Q: The target is an antibiotic biosynthesis monooxygenase from Microbacteriaceae: MPDSADPVTLIATFRAQQGQGSTVMSLISAYGEVVRAEPGNIFFDIYTDRDDSHAFVIIERYQNHDAFQQHLGGAAGAEFNSHLGPLIEGDGSELQFLRMAP

The starting binder is a nanobody, numbered sequentially along its chain: QVQLVESGGGLVQAGDSLRLACAASGITSSSIVIGWFRQAPGKEREYIARILWADGSTYYADSVKGRYTISRDNAKNTAYLQMNSLKPEDTANYYCAAMGLLLGGVGESMFDYWGQGTQVTVSS

Folding the sequences together gives this model.
């Protein structure tokens, strides 16, 4: 179990359905502005693969466990999730939670 | 298809503890969220807890915070709800539910897969 006081850092990846790369980028960019305004968000950085504009990589950090849970419970995120779902391949993001190196 | 089966309900006395289990099958995503809901007779369904499968992180509604603990057993694909210091007001049909997490937040209406429920009755 991660320490509840430690920052939460994660990578989220997913692939936009063919032809939906620009639409997905627009949705995520708008959502990113909301996420970055959250008091507990440290960063929310949006990337695509250099060679595949449909492969999205989002790198996120939150101040602690409570900040991440507040982010997950936000209404803006639930709304965004409902719009993104039909535009991506698969059933959800792949998530990787990270530990900061010493 | 994700399928969820709750178990562990029963009749207990106020002050007792009880552990519910939610056995999941058909899970294909590491970003699944398992939630627990309850519905007392004549009342609306109440969202009480969730666990994000990927990192084991949890959230609890104020009505159960400090008394209920959600956990997981990855080997058995099972989530547990430990309920302590039970009160007559906790009497309800308890449901587990599942959703896939994207980048967004967990919305109570986003849970697509539901178990059949297991009854918990707490007598005074």
């Amino acid at each position: 179990m991660p320490d509840s006081a430690d920052p939460v850092t994660l990578i989220a990846t997913f692939r936009a359905q063919q032809g939906q790369g620009s639409t997905v980028m627009s949705l995520i960019s708008a959502y990113g502005e909301v996420v970055r305004a959250e008091p507990g968000n440290i960063f929310f950085d949006i990337y695509t693969d250099r060679d595949d504009s449909h492969a999205f990589v989002i790198i996120e950090r939150y101040q602690n466990h409570d900040a991440f849970q507040q982010h997950l419970g936000g209404a803006a995120g639930a709304e965004f999730n409902s719009h993104l779902g039909p535009l991506i391949e698969g059933d959800g993001s792949e998530l990787q939670f990270l530990r900061m190196a010493p | 298809q994700v399928q969820l089966v709750e178990s562990g309900g029963g009749l207990v006395q106020a002050g007792d503890s009880l552990r519910l289990a939610c056995a999941a099958s058909g899970i294909t995503s590491s970003s699944i969220v398992i939630g627990w809901f309850r519905q007392a007779p004549g009342k609306e369904r109440e969202y009480i807890a969730r666990i994000l499968w990927a990192d084991g992180s949890t959230y609890y509604a104020d009505s159960v915070k400090g008394r209920y603990t959600i956990s997981r057993d990855n080997a058995k694909n099972t989530a547990y709800l430990q309920m302590n210091s039970l009160k007559p007001e906790d009497t309800a049909n308890y449901y587990c539910a599942a959703m896939g997490l994207l980048l967004g937040g967990v919305g109570e209406s986003m849970f697509d897969y539901w178990g059949q429920g297991t009854q918990v009755t707490v007598s005074s």

Where does it sit?

A: Its CDR3 reaches into a hydrophobic pocket lined by target F14, I28, I58 and F80, while CDR2 covers target F68, L95 and F97. All structures and outcomes here are computational predictions, not measurements. Each candidate builds on the best design so far, the baseline, and only improvements carry forward.

Q: Binder S30 hydrogen-bonds to target E94. What does S30R do to affinity?

A: Nothing meaningful; predicted affinity holds steady. Arginine finds no lasting partner, suggesting that bond is dispensable.

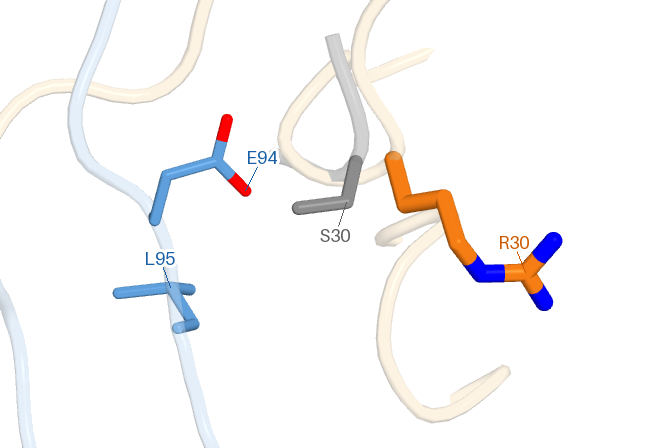
S30R near target E94 and L95, with the old side chain gray, the new orange and target residues blue. Here and below, any dashes link polar atoms that lie close in one sampled model; the text goes by what most predictions agree on, which may be fewer bonds.

Q: Binder S31 hydrogen-bonds to target S93's backbone and touches L95. What consequence does S31L have?

A: Predicted binding becomes far weaker, with no reliable placement of the nanobody. Leucine lacks the hydroxyl and may be too bulky here.

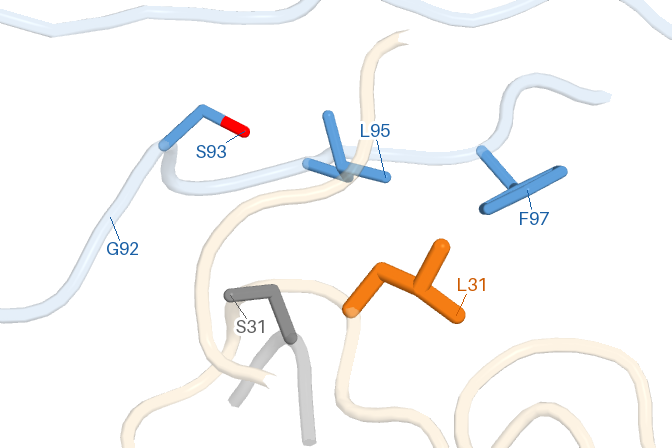
S31L near target S93 and L95.

Q: Binder D55 rests against target F97. How does D55E look?

A: Unremarkable, with modelled binding unchanged. Glutamate still meets F97, and a longer acid apparently offers that ring nothing extra.

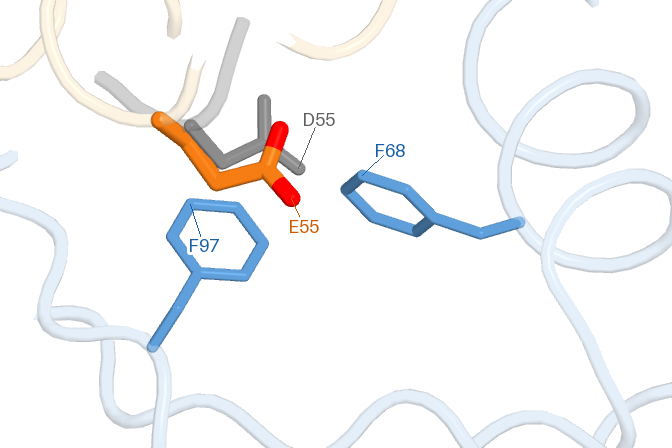
D55E near target F68 and F97.

Q: Binder L102 contacts target N81, L84, I88 and G92. Is L102F worse than the baseline?

A: No, it is predicted to bind better and becomes the baseline. Phenylalanine keeps those neighbors, adds target G85 and D91, and hydrogen-bonds through its backbone to N81 and S93. The ring probably fills this hollow more fully.

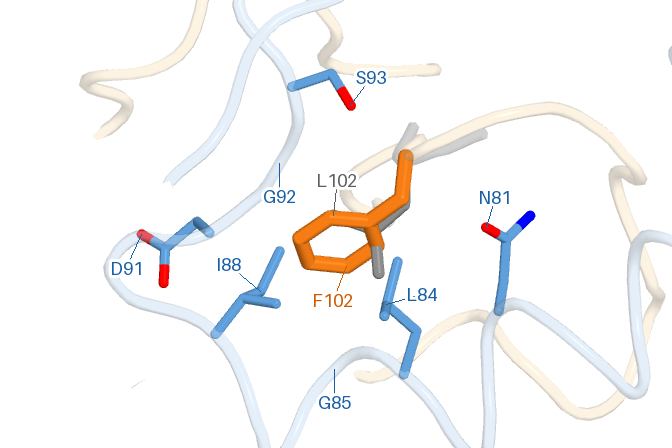
L102F among target N81, L84, I88 and G92.

Q: Binder L52 touches target F68 and L95, L101 meets target L72 and S93, and L103 occupies the pocket. What do L52K, L101Y and L103Y do together?

A: They sharply lower predicted affinity, leaving no dependable pose. Burying a charge or hydroxyls among hydrophobic residues may be costly, but no single mutation can be blamed.

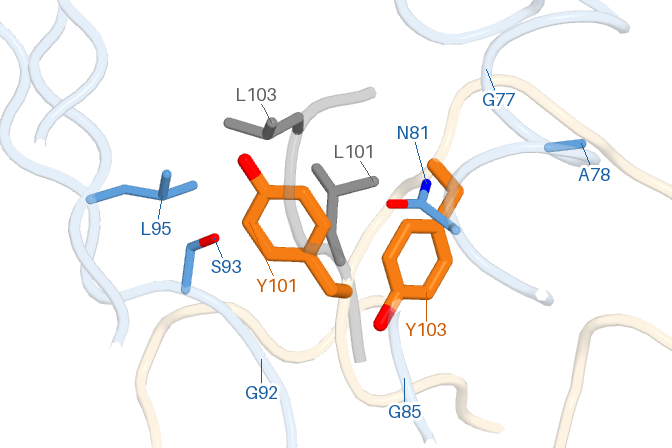
L103Y and L101Y, laid onto the earlier pose, near target N81, S93 and L95.

Q: Binder T28 grazes target D91 and E94, and G100 grazes D91. What follows from T28I with G100K?

A: Computed binding becomes stronger, and both join the baseline. I28 has no steady contact, while K100's backbone hydrogen-bonds to target N81. Lysine may suit the nearby acids, though neither mutation is isolated.

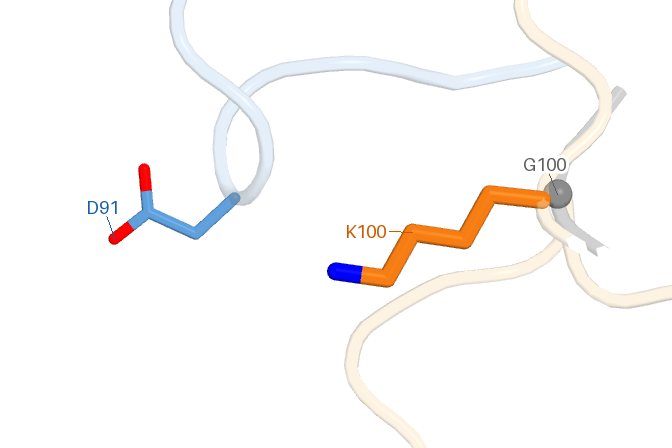
G100K beside target D91.

Q: Binder S30 now bonds to target L95's backbone, T58 brushes target Q69, and L103 fills the pocket. How do S30R, T58P and L103F look?

A: Poor; predicted binding deteriorates greatly. R30 and P58 only skim the target, while F103 stays in the pocket, reaching target A12 and L84. Binder K100 and F102 lose backbone bonds to target N81, so CDR3 may shift, but the cause is unclear.

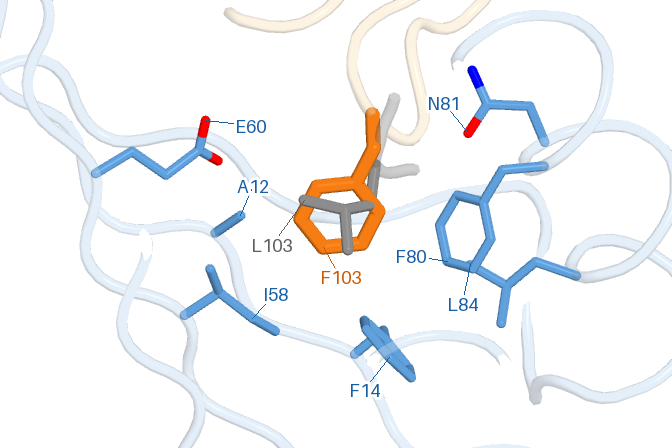
L103F among target A12, F14, F80 and L84.

Q: Binder D55 touches target F97, T58 brushes Q69, and M110 lies against target A78 and N81. Is a candidate with D55L, T58P and M110D worse?

A: No, its predicted binding is better, and all three carry forward. L55 spreads across target V8, H65, F68 and F97, P58 skims Q69, and D110 has no stable contact. Leucine plausibly suits that largely nonpolar patch better than an acid, though credit belongs to the set.

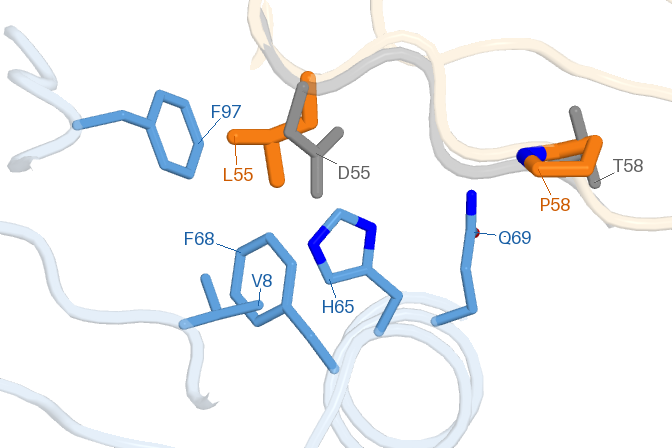
D55L and T58P near target V8, F68, Q69 and F97, with the old binder laid onto the new pose.

Q: Binder L55 covers that patch, and F102 lies along target D91, G92 and S93. What do the reversions L55D and F102L do?

A: They lower expected affinity steeply. D55 keeps only target F97, and L102 touches N81 and G92. Reduced hydrophobic coverage is a likely reason, with each position's share unknown.

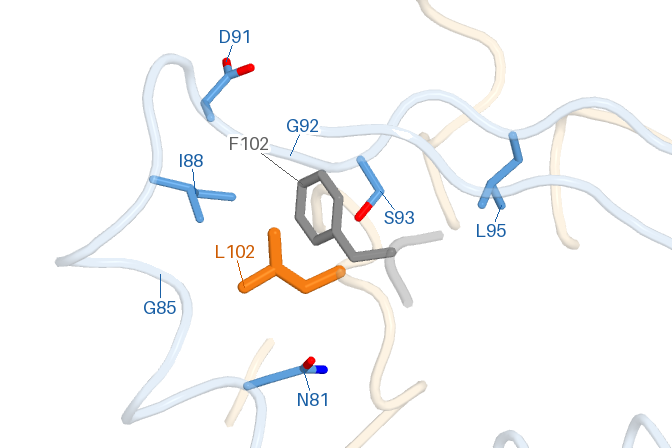
F102L near target N81, D91, G92 and S93.

Q: Binder S29, S30 and M99 have no persistent target contacts. What consequence do S29K, S30R and M99L have?

A: Modelled binding becomes weaker. R30 grazes target L95 and F97, and the others remain unengaged. Binder L55 loses target F68, hinting at an indirect effect.

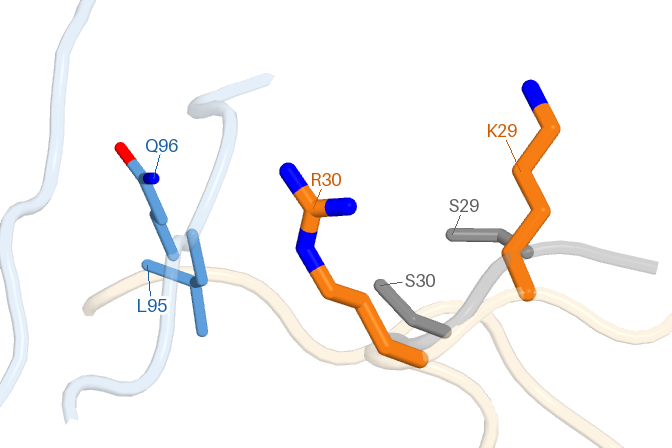
S30R and S29K near target L95 and Q96.

Q: Binder L103 now contacts target A12, F44 and F80, with a backbone bond to S93. How does L103I look?

A: Predicted binding is about the same. Isoleucine trades target F44 for I58 and keeps the bond, so the pocket seems to accept either shape.

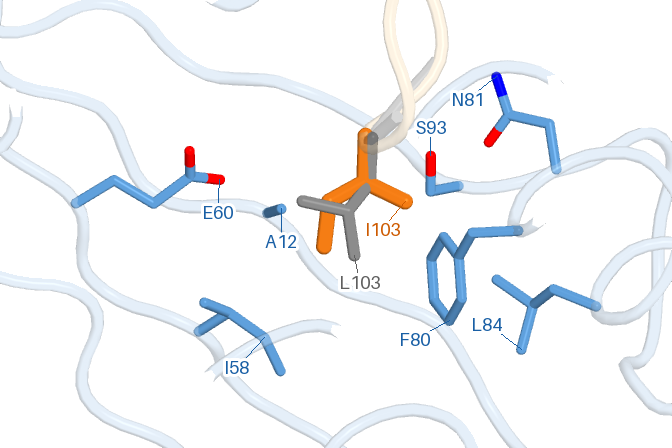
L103I among target A12, I58, F80 and S93.

Q: Binder P58 skims target Q69, G104 lightly touches the pocket's rim, and G105's backbone bonds to target N81. Is a candidate with P58E, G104K and G105Y worse?

A: Yes, far worse in predicted binding. E58 still skims Q69, K104 forms a salt bridge with target E60, and Y105 lies against target G73, G74, G77 and A78. Those gains don't explain the drop; losing the glycines' flexibility or the proline might.

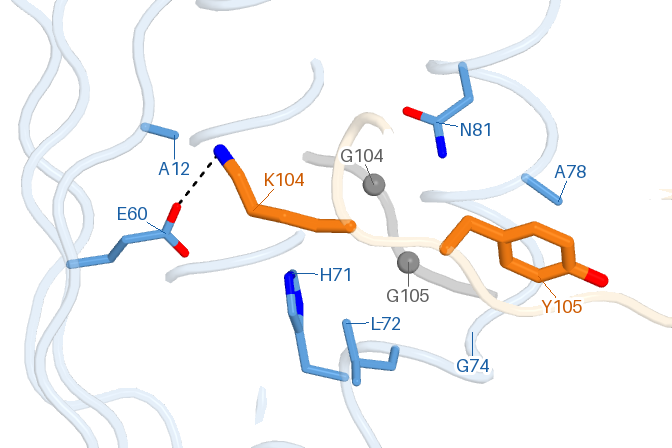
G104K and G105Y near target E60, G74, A78 and N81.

Q: With binder L103 against target A12, F44 and F80, what does L103F alone do?

A: Computed affinity holds steady. The ring adds target F14 and L84, but the backbone bond to S93 disappears, perhaps offsetting the extra packing.

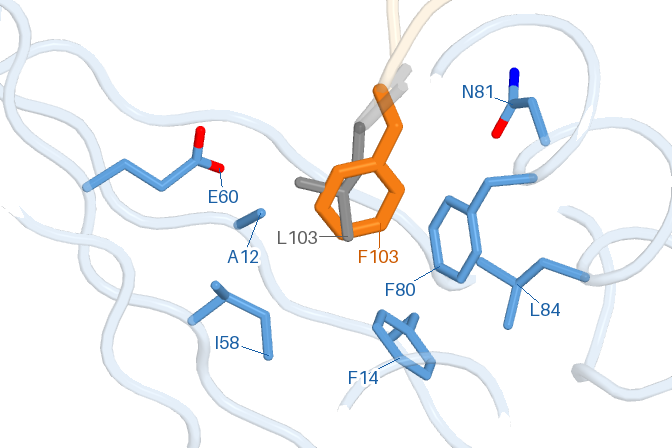
L103F among target A12, F14, F80 and L84.

Q: Binder S30 has no steady partner in this baseline. What consequence does S30R have here?

A: Essentially none for predicted binding. Arginine also stays unengaged, probably facing solvent.

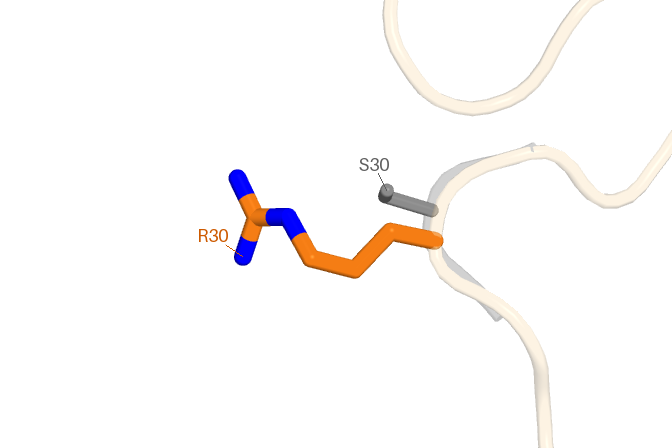
S30R, with no target residue close enough to draw.

Q: Binder L52 contacts target F68, Q69 and L72, L55 covers the F97 patch, and Y59 leans on target Q69. How do L52G, L55F and Y59D look?

A: Very poor for predicted binding, and no trustworthy pose emerges. Removing leucine and tyrosine may undermine CDR2's packing, or phenylalanine may crowd it; the effects can't be separated.

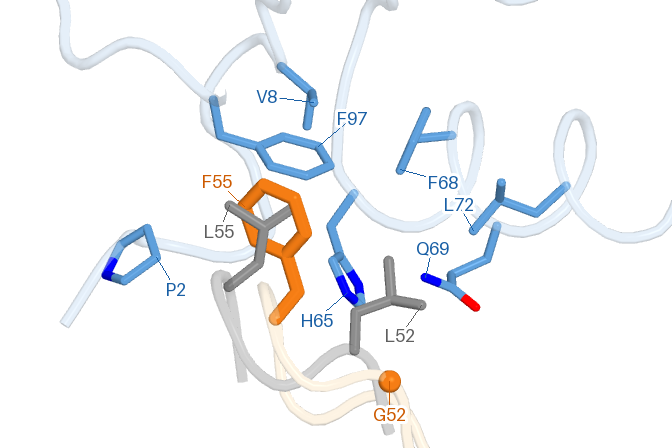
L55F and L52G near target V8, F68, L72 and F97.

Q: Binder P58 hardly reaches target Q69. Is P58Y worse than the baseline?

A: Yes, modelled binding is much worse. Tyrosine touches Q69 just as lightly, so direct contacts explain little. Proline may support this baseline's CDR2 shape, which could also bear on the candidate containing P58E.

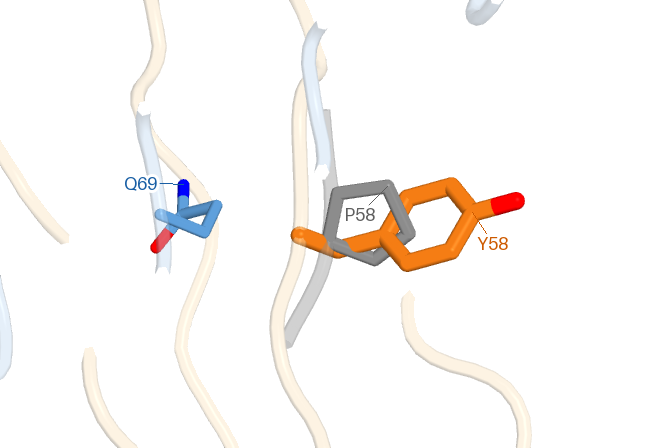
P58Y beside target Q69.

Q: Binder L103 sits against target A12, F44 and F80, while S109 has no regular contact. What does L103F with S109G do?

A: It lowers predicted affinity, although F103 touches more of the pocket, including target I28 and Y31. G109 remains unengaged. Since L103F alone is neutral, S109G or the pairing is implicated, possibly by loosening CDR3.

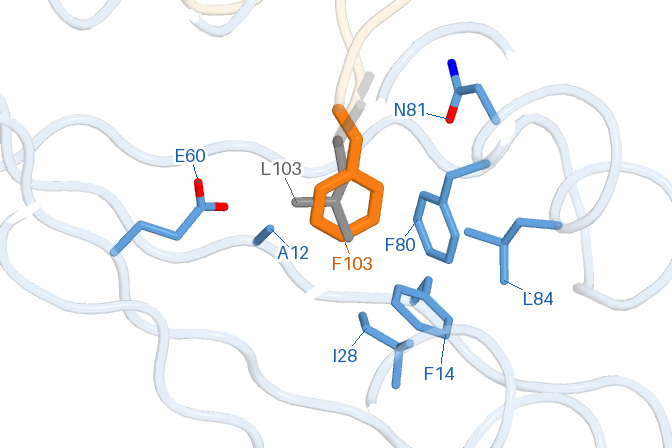
L103F among target F14, I28, F80 and L84.

Q: Which design is best overall?

A: The one carrying T28I, D55L, T58P, G100K, L102F and M110D: QVQLVESGGGLVQAGDSLRLACAASGIISSSIVIGWFRQAPGKEREYIARILWALGSPYYADSVKGRYTISRDNAKNTAYLQMNSLKPEDTANYYCAAMKLFLGGVGESDFDYWGQGTQVTVSS

It is predicted to bind far better than the start, with moderate confidence in its interface.

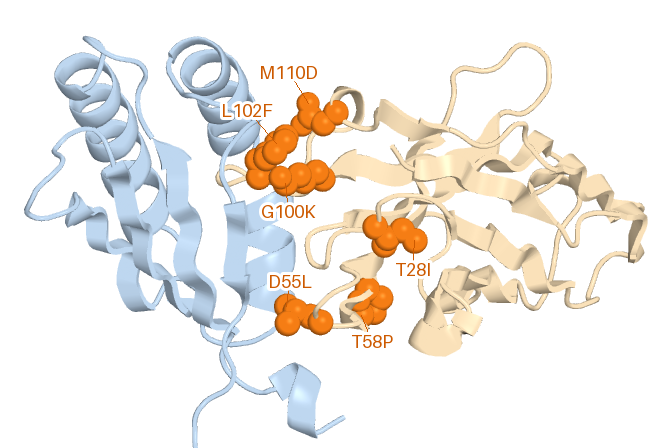
The final complex, with the target pale blue, the binder pale orange and mutated side chains as orange spheres.

Q: What does this target want from a binder?

A: The predictions favor hydrophobic side chains from CDR2 and CDR3, edged by hydrogen bonds. In CDR3, phenylalanine at 102, along target D91 to S93, is the only gain shown by a lone mutation. Position 103 fills the pocket comparably with leucine, isoleucine or phenylalanine, though phenylalanine fares worse in combinations. Binder L101 covers target L72, L95 and F97, K100 forms salt bridges with target D91 and E94, and the backbones of G105 and V106 bond to target N81 and L72.

In CDR2, they favor leucines at 52 and 55 over the patch around target F68 and F97, with binder R50, S57 and Y59 holding target Q69.

They argue against leucine at binder 31 and tyrosine at 58 and, less certainly because those mutations come in groups, against charges at 52 or 55, bulk at 104 and 105, and glycine at 109. Added contacts alone do not ensure better predicted binding.